# A nanobody against a DUF3303 protein

The starting design is a nanobody that lays CDR2 against a helical surface of its target, a DUF3303 domain-containing protein from Chloroflexota, and runs CDR3 along a strand. All structures and binding changes here come from computation, not from experiments.

Target: MLFHVTTQHSWETCRGRMREGLDPHSQPPSEMYRWVEGNNDVKVLCAWEHPSAQRYYAIVEADEYESVVELFNPRMRLMWVGDIDILPVDDIVSRRKDSGDWGQ

Starting nanobody: QVQLQESGGGLVQPGGSLTLSCAASGYTDSIKAMGWFRQAPGKENEGVAAIFTFSGSTTYADSVKGRFTISRDNAKDTVYLRMNSLKPEDTAIYYCASLVEIDRPYRLSTYWGQGTQVTVSS

Backbone model:
């Protein structure tokens, strides 16, 4: 199954002591973007960052939604200080091409 | 809403042990994971440990592996952080956090406790 993942820094979930000084770009280099490597259960197909908006976007492949949730562990504290949307999606580009309708 | 209450912080000597607890209340059926974060003065916030509701799997920061153990009491919606072989570097405010599904399909947000101080000093 394909999942569209969006993470967003949220003022409501970052309020209080944990919010001050916490910046996604202040992570040690060894932890920066480590989640894009995936794991045995989740393949990260593509991922993007919007630096000024503190947002990440990804397409991942996994058999279960819960496996995608587990990708965001505490070592990736950025992902736990905001909102995470995980939505099952279909690849409509491939569907358009596979149907033979592309360019028609 | 989910509300988190930490307890068990305090002063302990190097090499000592301490157990933190975090009780969750409110709409706890939507909790997907619970974990611990810590922040020392002048340092970055660090994830320490987490336990996932559906798999029961655990994860740890490299700095605490082998010394800390996270566990959950399913009957009480309570997680524990057993901390052994404590070092001065473990001195921090420890925060409980929960990853909660708040909308369908599958929106997750983090709720935080107020923190509990752990001090490791002679």
């Amino acid at each position: 199954m394909l999942f569209h993942v969006t993470t967003q820094h949220s003022w409501e979930t970052c309020r209080g002591r944990m919010r001050e000084g916490l910046d996604p770009h202040s992570q040690p280099p060894s932890e920066m973007y480590r989640w894009v490597e995936g794991n045995n259960d989740v393949k990260v197909l593509c991922a993007w960052e919007h630096p000024s908006a503190q947002r990440y976007y990804a397409i991942v492949e996994a058999d279960e939604y819960e496996s995608v949730v587990e990708l965001f562990n505490p070592r990736m504290r950025l992902m736990w200080v905001g909102d995470i949307d995980i939505l099952p999606v279909d690849d409509i580009v491939s569907r358009r091409k596979d149907s033979g309708d592309w360019g028609q | 809403q989910v509300q988190l209450q930490e307890s068990g912080g305090g002063l302990v000597q190097p090499g000592g042990s301490l157990t933190l607890s975090c009780a969750a209340s409110g709409y706890t059926d939507s909790i997907k994971a619970m974990g611990w974060f810590r922040q020392a003065p002048g340092k970055e916030n660090e994830g320490v440990a987490a336990i996932f509701t559906f798999s029961g799997s655990t994860t740890y920061a490299d700095s605490v592996k082998g010394r800390f153990t996270i566990s959950r009491d399913n009957a009480k919606d309570t997680v524990y952080l057993r901390m052994n072989s404590l070092k001065p570097e473990d001195t921090a405010i420890y925060y409980c956090a929960s990853l909660v599904e708040i909308d369908r399909p599958y929106r997750l947000s983090t709720y935080w406790g107020q923190g509990t101080q752990v001090t490791v000093s002679s």

Numbering is sequential along each chain rather than by an antibody scheme. The nanobody's Phe37, Ala50 and Leu99 gather around target Trp80, while its Tyr106 and Leu108 form backbone hydrogen bonds with target Ile86 and Ile84. Each candidate edits the best nanobody so far, called the reference, and is compared with it.

## CDR2 and the CDR3 strand

What does T59Y do in CDR2?

Prediction: It is expected to help, and becomes the reference. Thr59 lies against target Asn73 and Pro74, and the longer tyrosine also reaches Arg75, probably covering more of this surface. Nanobody Thr110 and Trp112 also gain hydrogen bonds to the target backbone.

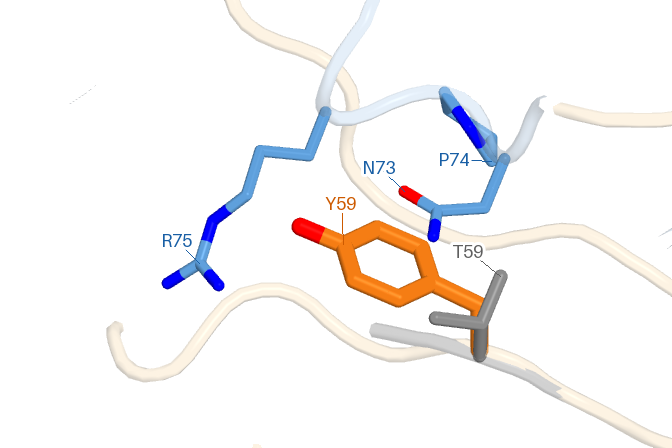
T59Y beside target Asn73, Pro74 and Arg75, with the old side chain gray, the new one orange and the target blue. The close-ups each come from a single predicted structure, whose polar contacts are dashed; some don't hold up in repeat predictions, and the text doesn't count them.

How does S109R fare in CDR3?

Prediction: Predicted affinity rises, and the edit is kept. Serine's hydrogen bond to target Asp83 becomes a salt bridge, suggesting that a positive charge suits this acidic strand.

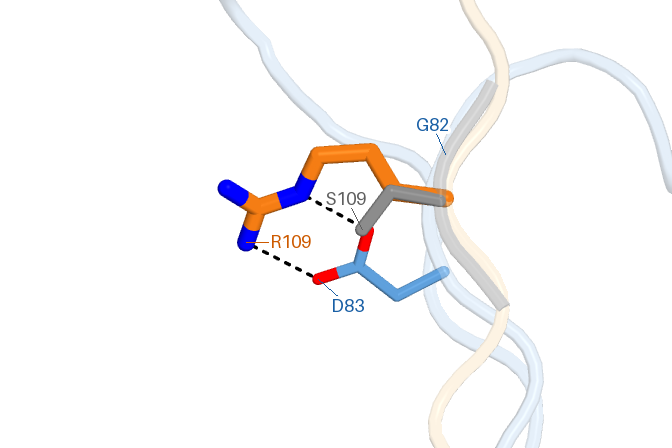
S109R with target Gly82 and Asp83.

What if Y59T now restores the threonine?

Prediction: Predicted binding is reduced, so Tyr59 stays. Threonine touches target Asn73 but loses Pro74 and Arg75, consistent with being too short to span the patch.

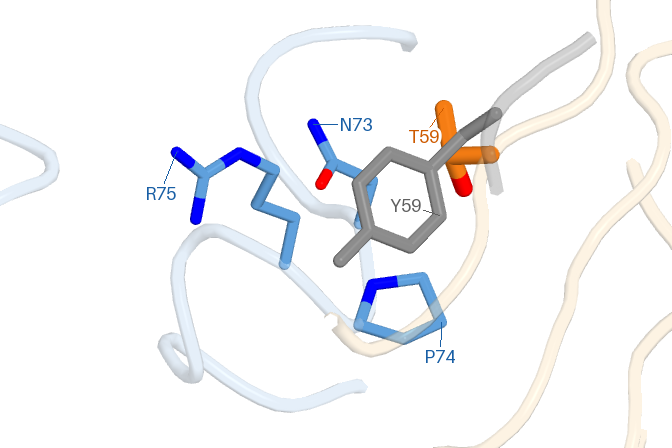
Y59T with target Asn73, Pro74 and Arg75.

What follows from F52S in CDR2?

Prediction: This candidate is far less likely to bind, by the model, and is dropped. Phe52 rests against target Val69, Glu70 and Asn73. Serine offers only a hydrogen bond to Glu70, and the nanobody shifts position, so the ring may help seat it.

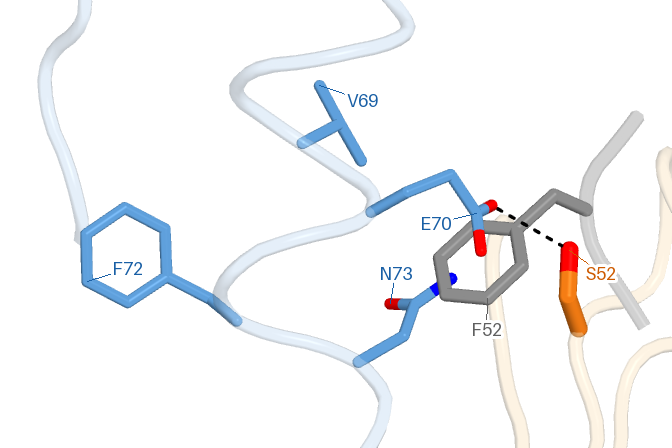
F52S with target Val69, Glu70 and Asn73.

What about D29G/S57K/I102T/R107H, spread over all the CDRs?

Prediction: Predicted binding is improved, and the whole set enters the reference. Lys57 replaces serine's hydrogen bond to target Glu70 with salt bridges to Glu70 and Asp41. His107 hydrogen-bonds to target Asp83, while nanobody Arg104 takes over the salt bridge that Arg107 made with target Asp85. Nanobody positions 29 and 102 make no lasting contact before or after. No single edit can be credited.

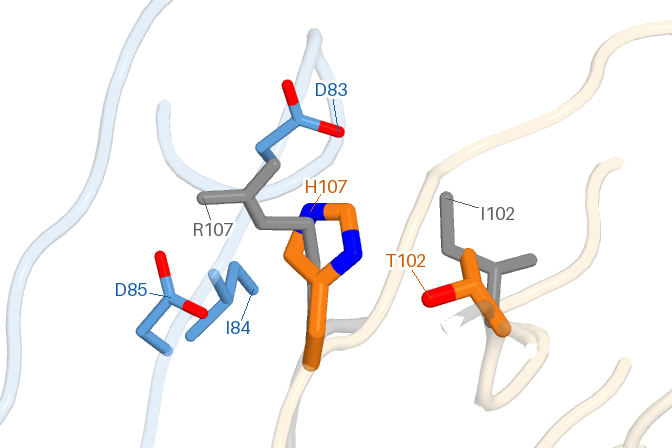
The R107H and I102T edits with target Asp83, Ile84 and Asp85.

How does Y106V affect CDR3?

Prediction: It is expected to hurt and is not kept. Valine preserves the backbone bond to target Ile86 and the contact with Tyr65, but no longer reaches Leu87 or Pro88. The ring's broader surface may matter here.

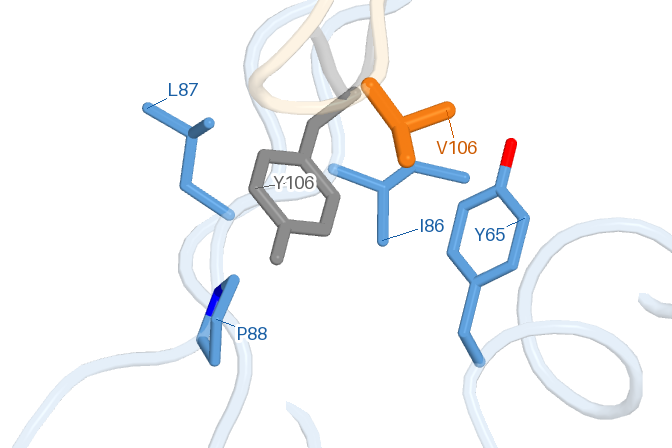
Y106V with target Tyr65, Ile86, Leu87 and Pro88.

What happens with F52L, an aliphatic replacement in CDR2?

Prediction: Predicted affinity falls, and Phe52 remains. Leucine touches target Glu70 but gives up Val69 and Asn73. Together with the serine result, this suggests that the site needs the ring's size and shape as well as its hydrophobicity.

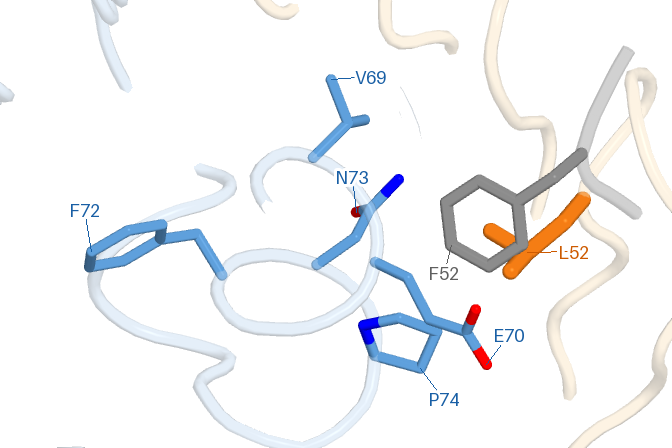
F52L with target Val69, Glu70 and Asn73.

What does S98D do near the base of CDR3?

Prediction: Predicted binding is essentially unchanged, and the reference stands. Both serine and aspartate only graze target Trp80, so the added charge probably has little to act on.

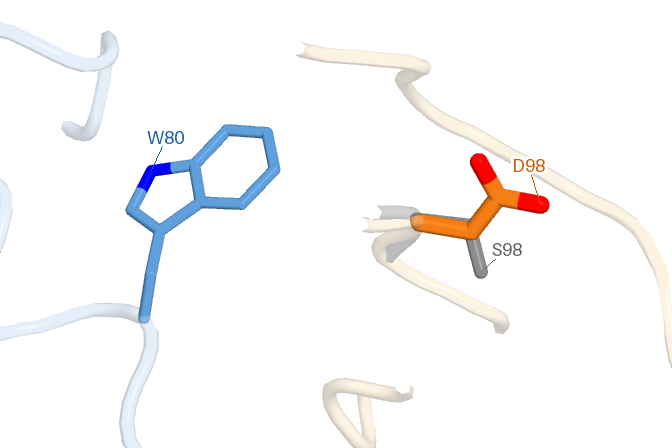
S98D with target Trp80.

How does Y59R compare in CDR2?

Prediction: It is inferior by the score and is discarded. Arginine reaches target Asn73 and Pro74 but not Arg75, whose like charge may repel it. Length alone does not seem to replace the ring.

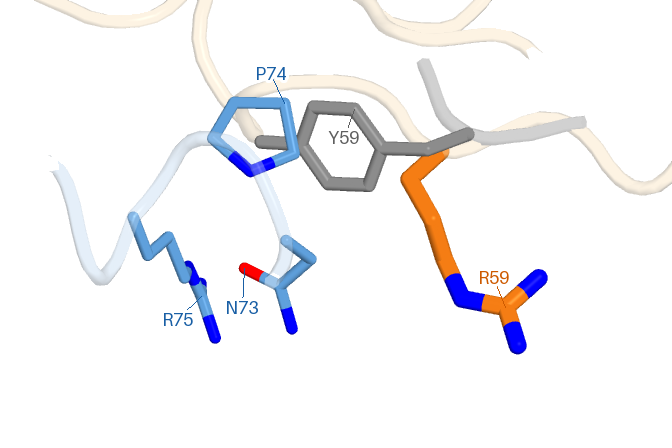
Y59R with target Asn73, Pro74 and Arg75.

What about Y106L in CDR3?

Prediction: The model makes this candidate less likely to bind, so Tyr106 stays. Leucine keeps the contacts with target Tyr65, Leu87 and Pro88 and the backbone bond to Ile86, leaving the decline unexplained by contacts alone.

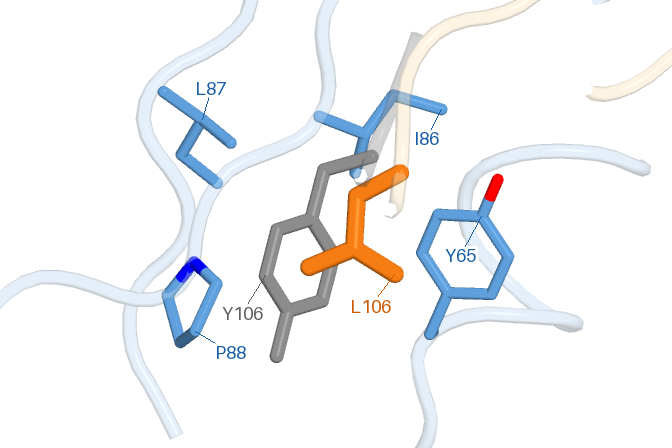
Y106L with target Tyr65, Ile86, Leu87 and Pro88.

And Y106I at the same position?

Prediction: Predicted binding is reduced, and the edit is set aside. Isoleucine retains the backbone bond and touches target Tyr65, Ile86 and Pro88, but loses Leu87. Since valine, leucine and isoleucine all trail tyrosine, its flat ring or its hydroxyl may be what counts.

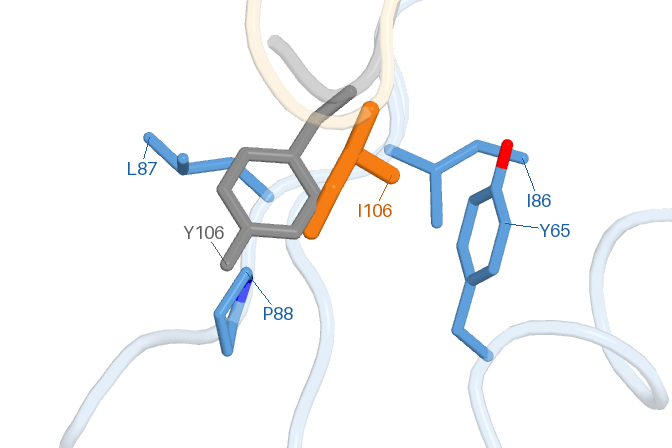
Y106I with target Tyr65, Ile86, Leu87 and Pro88.

What does F54R do in CDR2?

Prediction: Predicted affinity holds about level, and Phe54 is retained. Arginine keeps the contact with target Glu66 and adds salt bridges to Glu64 and Glu66. Such pairings may repay little more than the cost of displacing water.

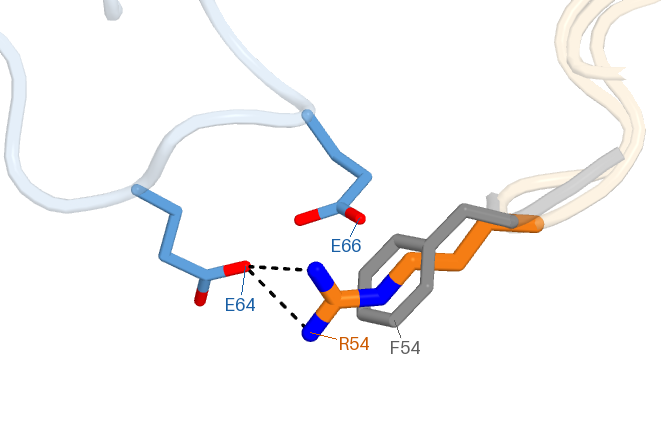
F54R with target Glu64 and Glu66.

## Across the helical face and the strand

How does F52L/Y59S/Y106K/L108F fare, spanning CDR2 and CDR3?

Prediction: Predicted affinity falls sharply, and the set is rejected. The model cannot place the nanobody reliably, so the new contacts are unknown. The edits remove the rings at 52, 59 and 106 and enlarge Leu108, which sits against target Val69 and Ile84. Only F52L has been tested alone, so the others' shares are unclear.

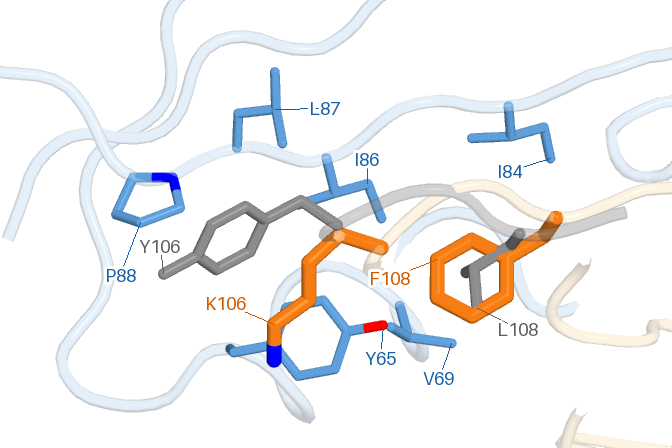
The L108F and Y106K edits with target Tyr65, Val69, Ile84 and Pro88.

What comes of A50S/F54H/Y106H/L108R in the same loops?

Prediction: It is greatly inferior by the score and goes no further. No dependable bound structure emerges. Ala50, beside target Pro74, turns polar, the rings at 54 and 106 become histidines, and a charge replaces Leu108. Burying arginine against target Val69 and Ile84 could be costly, but that effect is not isolated.

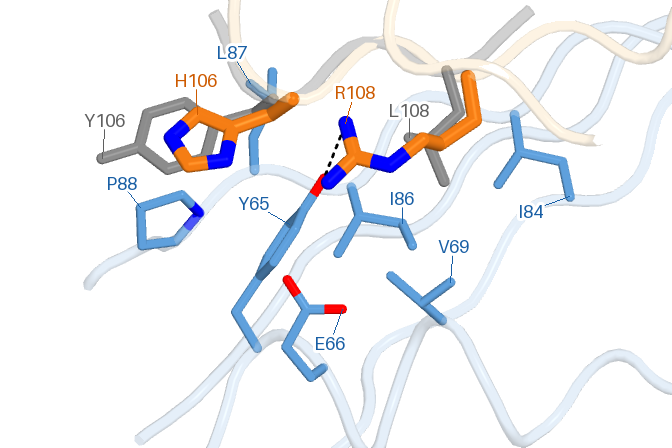
The Y106H and L108R edits with target Tyr65, Val69, Ile84 and Ile86.

What about L99F/Y106D/L108H/T110R, all within CDR3?

Prediction: These edits are expected to hurt badly, and none is kept. The binding position is again uncertain. Larger side chains at 99 and 110 might crowd target Trp80, while polar ones at 106 and 108 might disturb packing along the strand. The causes cannot be separated.

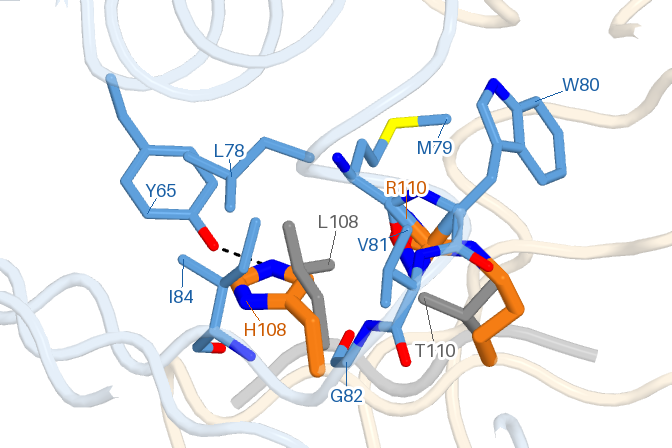
The T110R and L108H edits with target Trp80, Gly82 and Ile84.

## Around target Trp80 and Glu66

What does L99P do in CDR3?

Prediction: This candidate is more likely to bind, by the model, and becomes the reference. Proline keeps leucine's contact with target Trp80 and adds Met79, although nanobody Thr110 loses a hydrogen bond to target Gly82. The compact ring may fit more snugly or stiffen the loop.

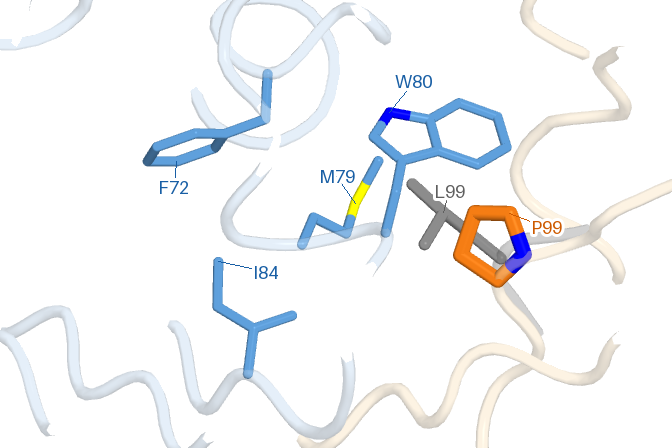
L99P with target Met79 and Trp80.

How does F54Y fare in CDR2?

Prediction: Predicted binding barely moves, so the reference is left as it is. Tyrosine stays against target Glu66 and adds a hydrogen bond to Glu64. As with arginine, an extra polar contact here brings no clear gain.

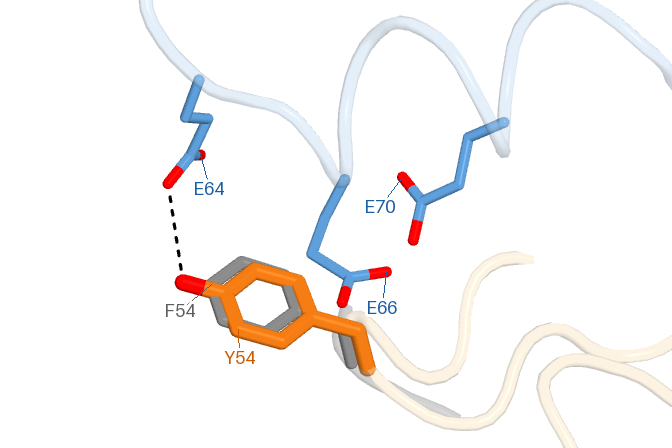
F54Y with target Glu64, Glu66 and Glu70.

## What the target wants from a binder

The best design carries D29G/S57K/T59Y/L99P/I102T/R107H/S109R. Its interface is modelled with confidence, and its predicted binding is far better than the starting nanobody's.

Final nanobody: QVQLQESGGGLVQPGGSLTLSCAASGYTGSIKAMGWFRQAPGKENEGVAAIFTFSGKTYYADSVKGRFTISRDNAKDTVYLRMNSLKPEDTAIYYCASPVETDRPYHLRTYWGQGTQVTVSS

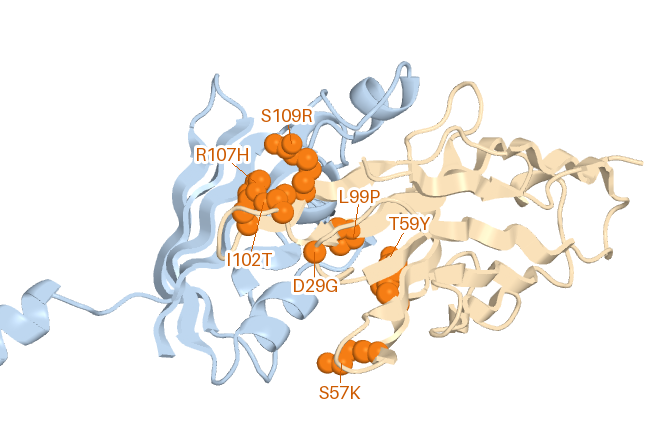
The final complex, with the target pale blue, the nanobody pale orange and side chains that differ from the start as orange spheres.

The predictions favor aromatic rings at three nanobody positions: Phe52 against target Val69, Glu70 and Asn73; Tyr59 across target Asn73 to Arg75; and Tyr106 beside target Tyr65, Leu87 and Pro88. They also favor proline at 99, against target Met79 and Trp80, and arginine at 109, facing target Asp83. Lys57 and His107 complement the target's acidic side chains, though they have support only as part of a group.

Nanobody Leu108 and Thr110 pair with the target's backbone and seem prudent to keep, although neither is tested alone. Positions 54 and 98 tolerate the edits tried there singly, without predicted benefit. The predictions argue against smaller or non-aromatic side chains at 52, 59 and 106, and against replacing several packing residues at once.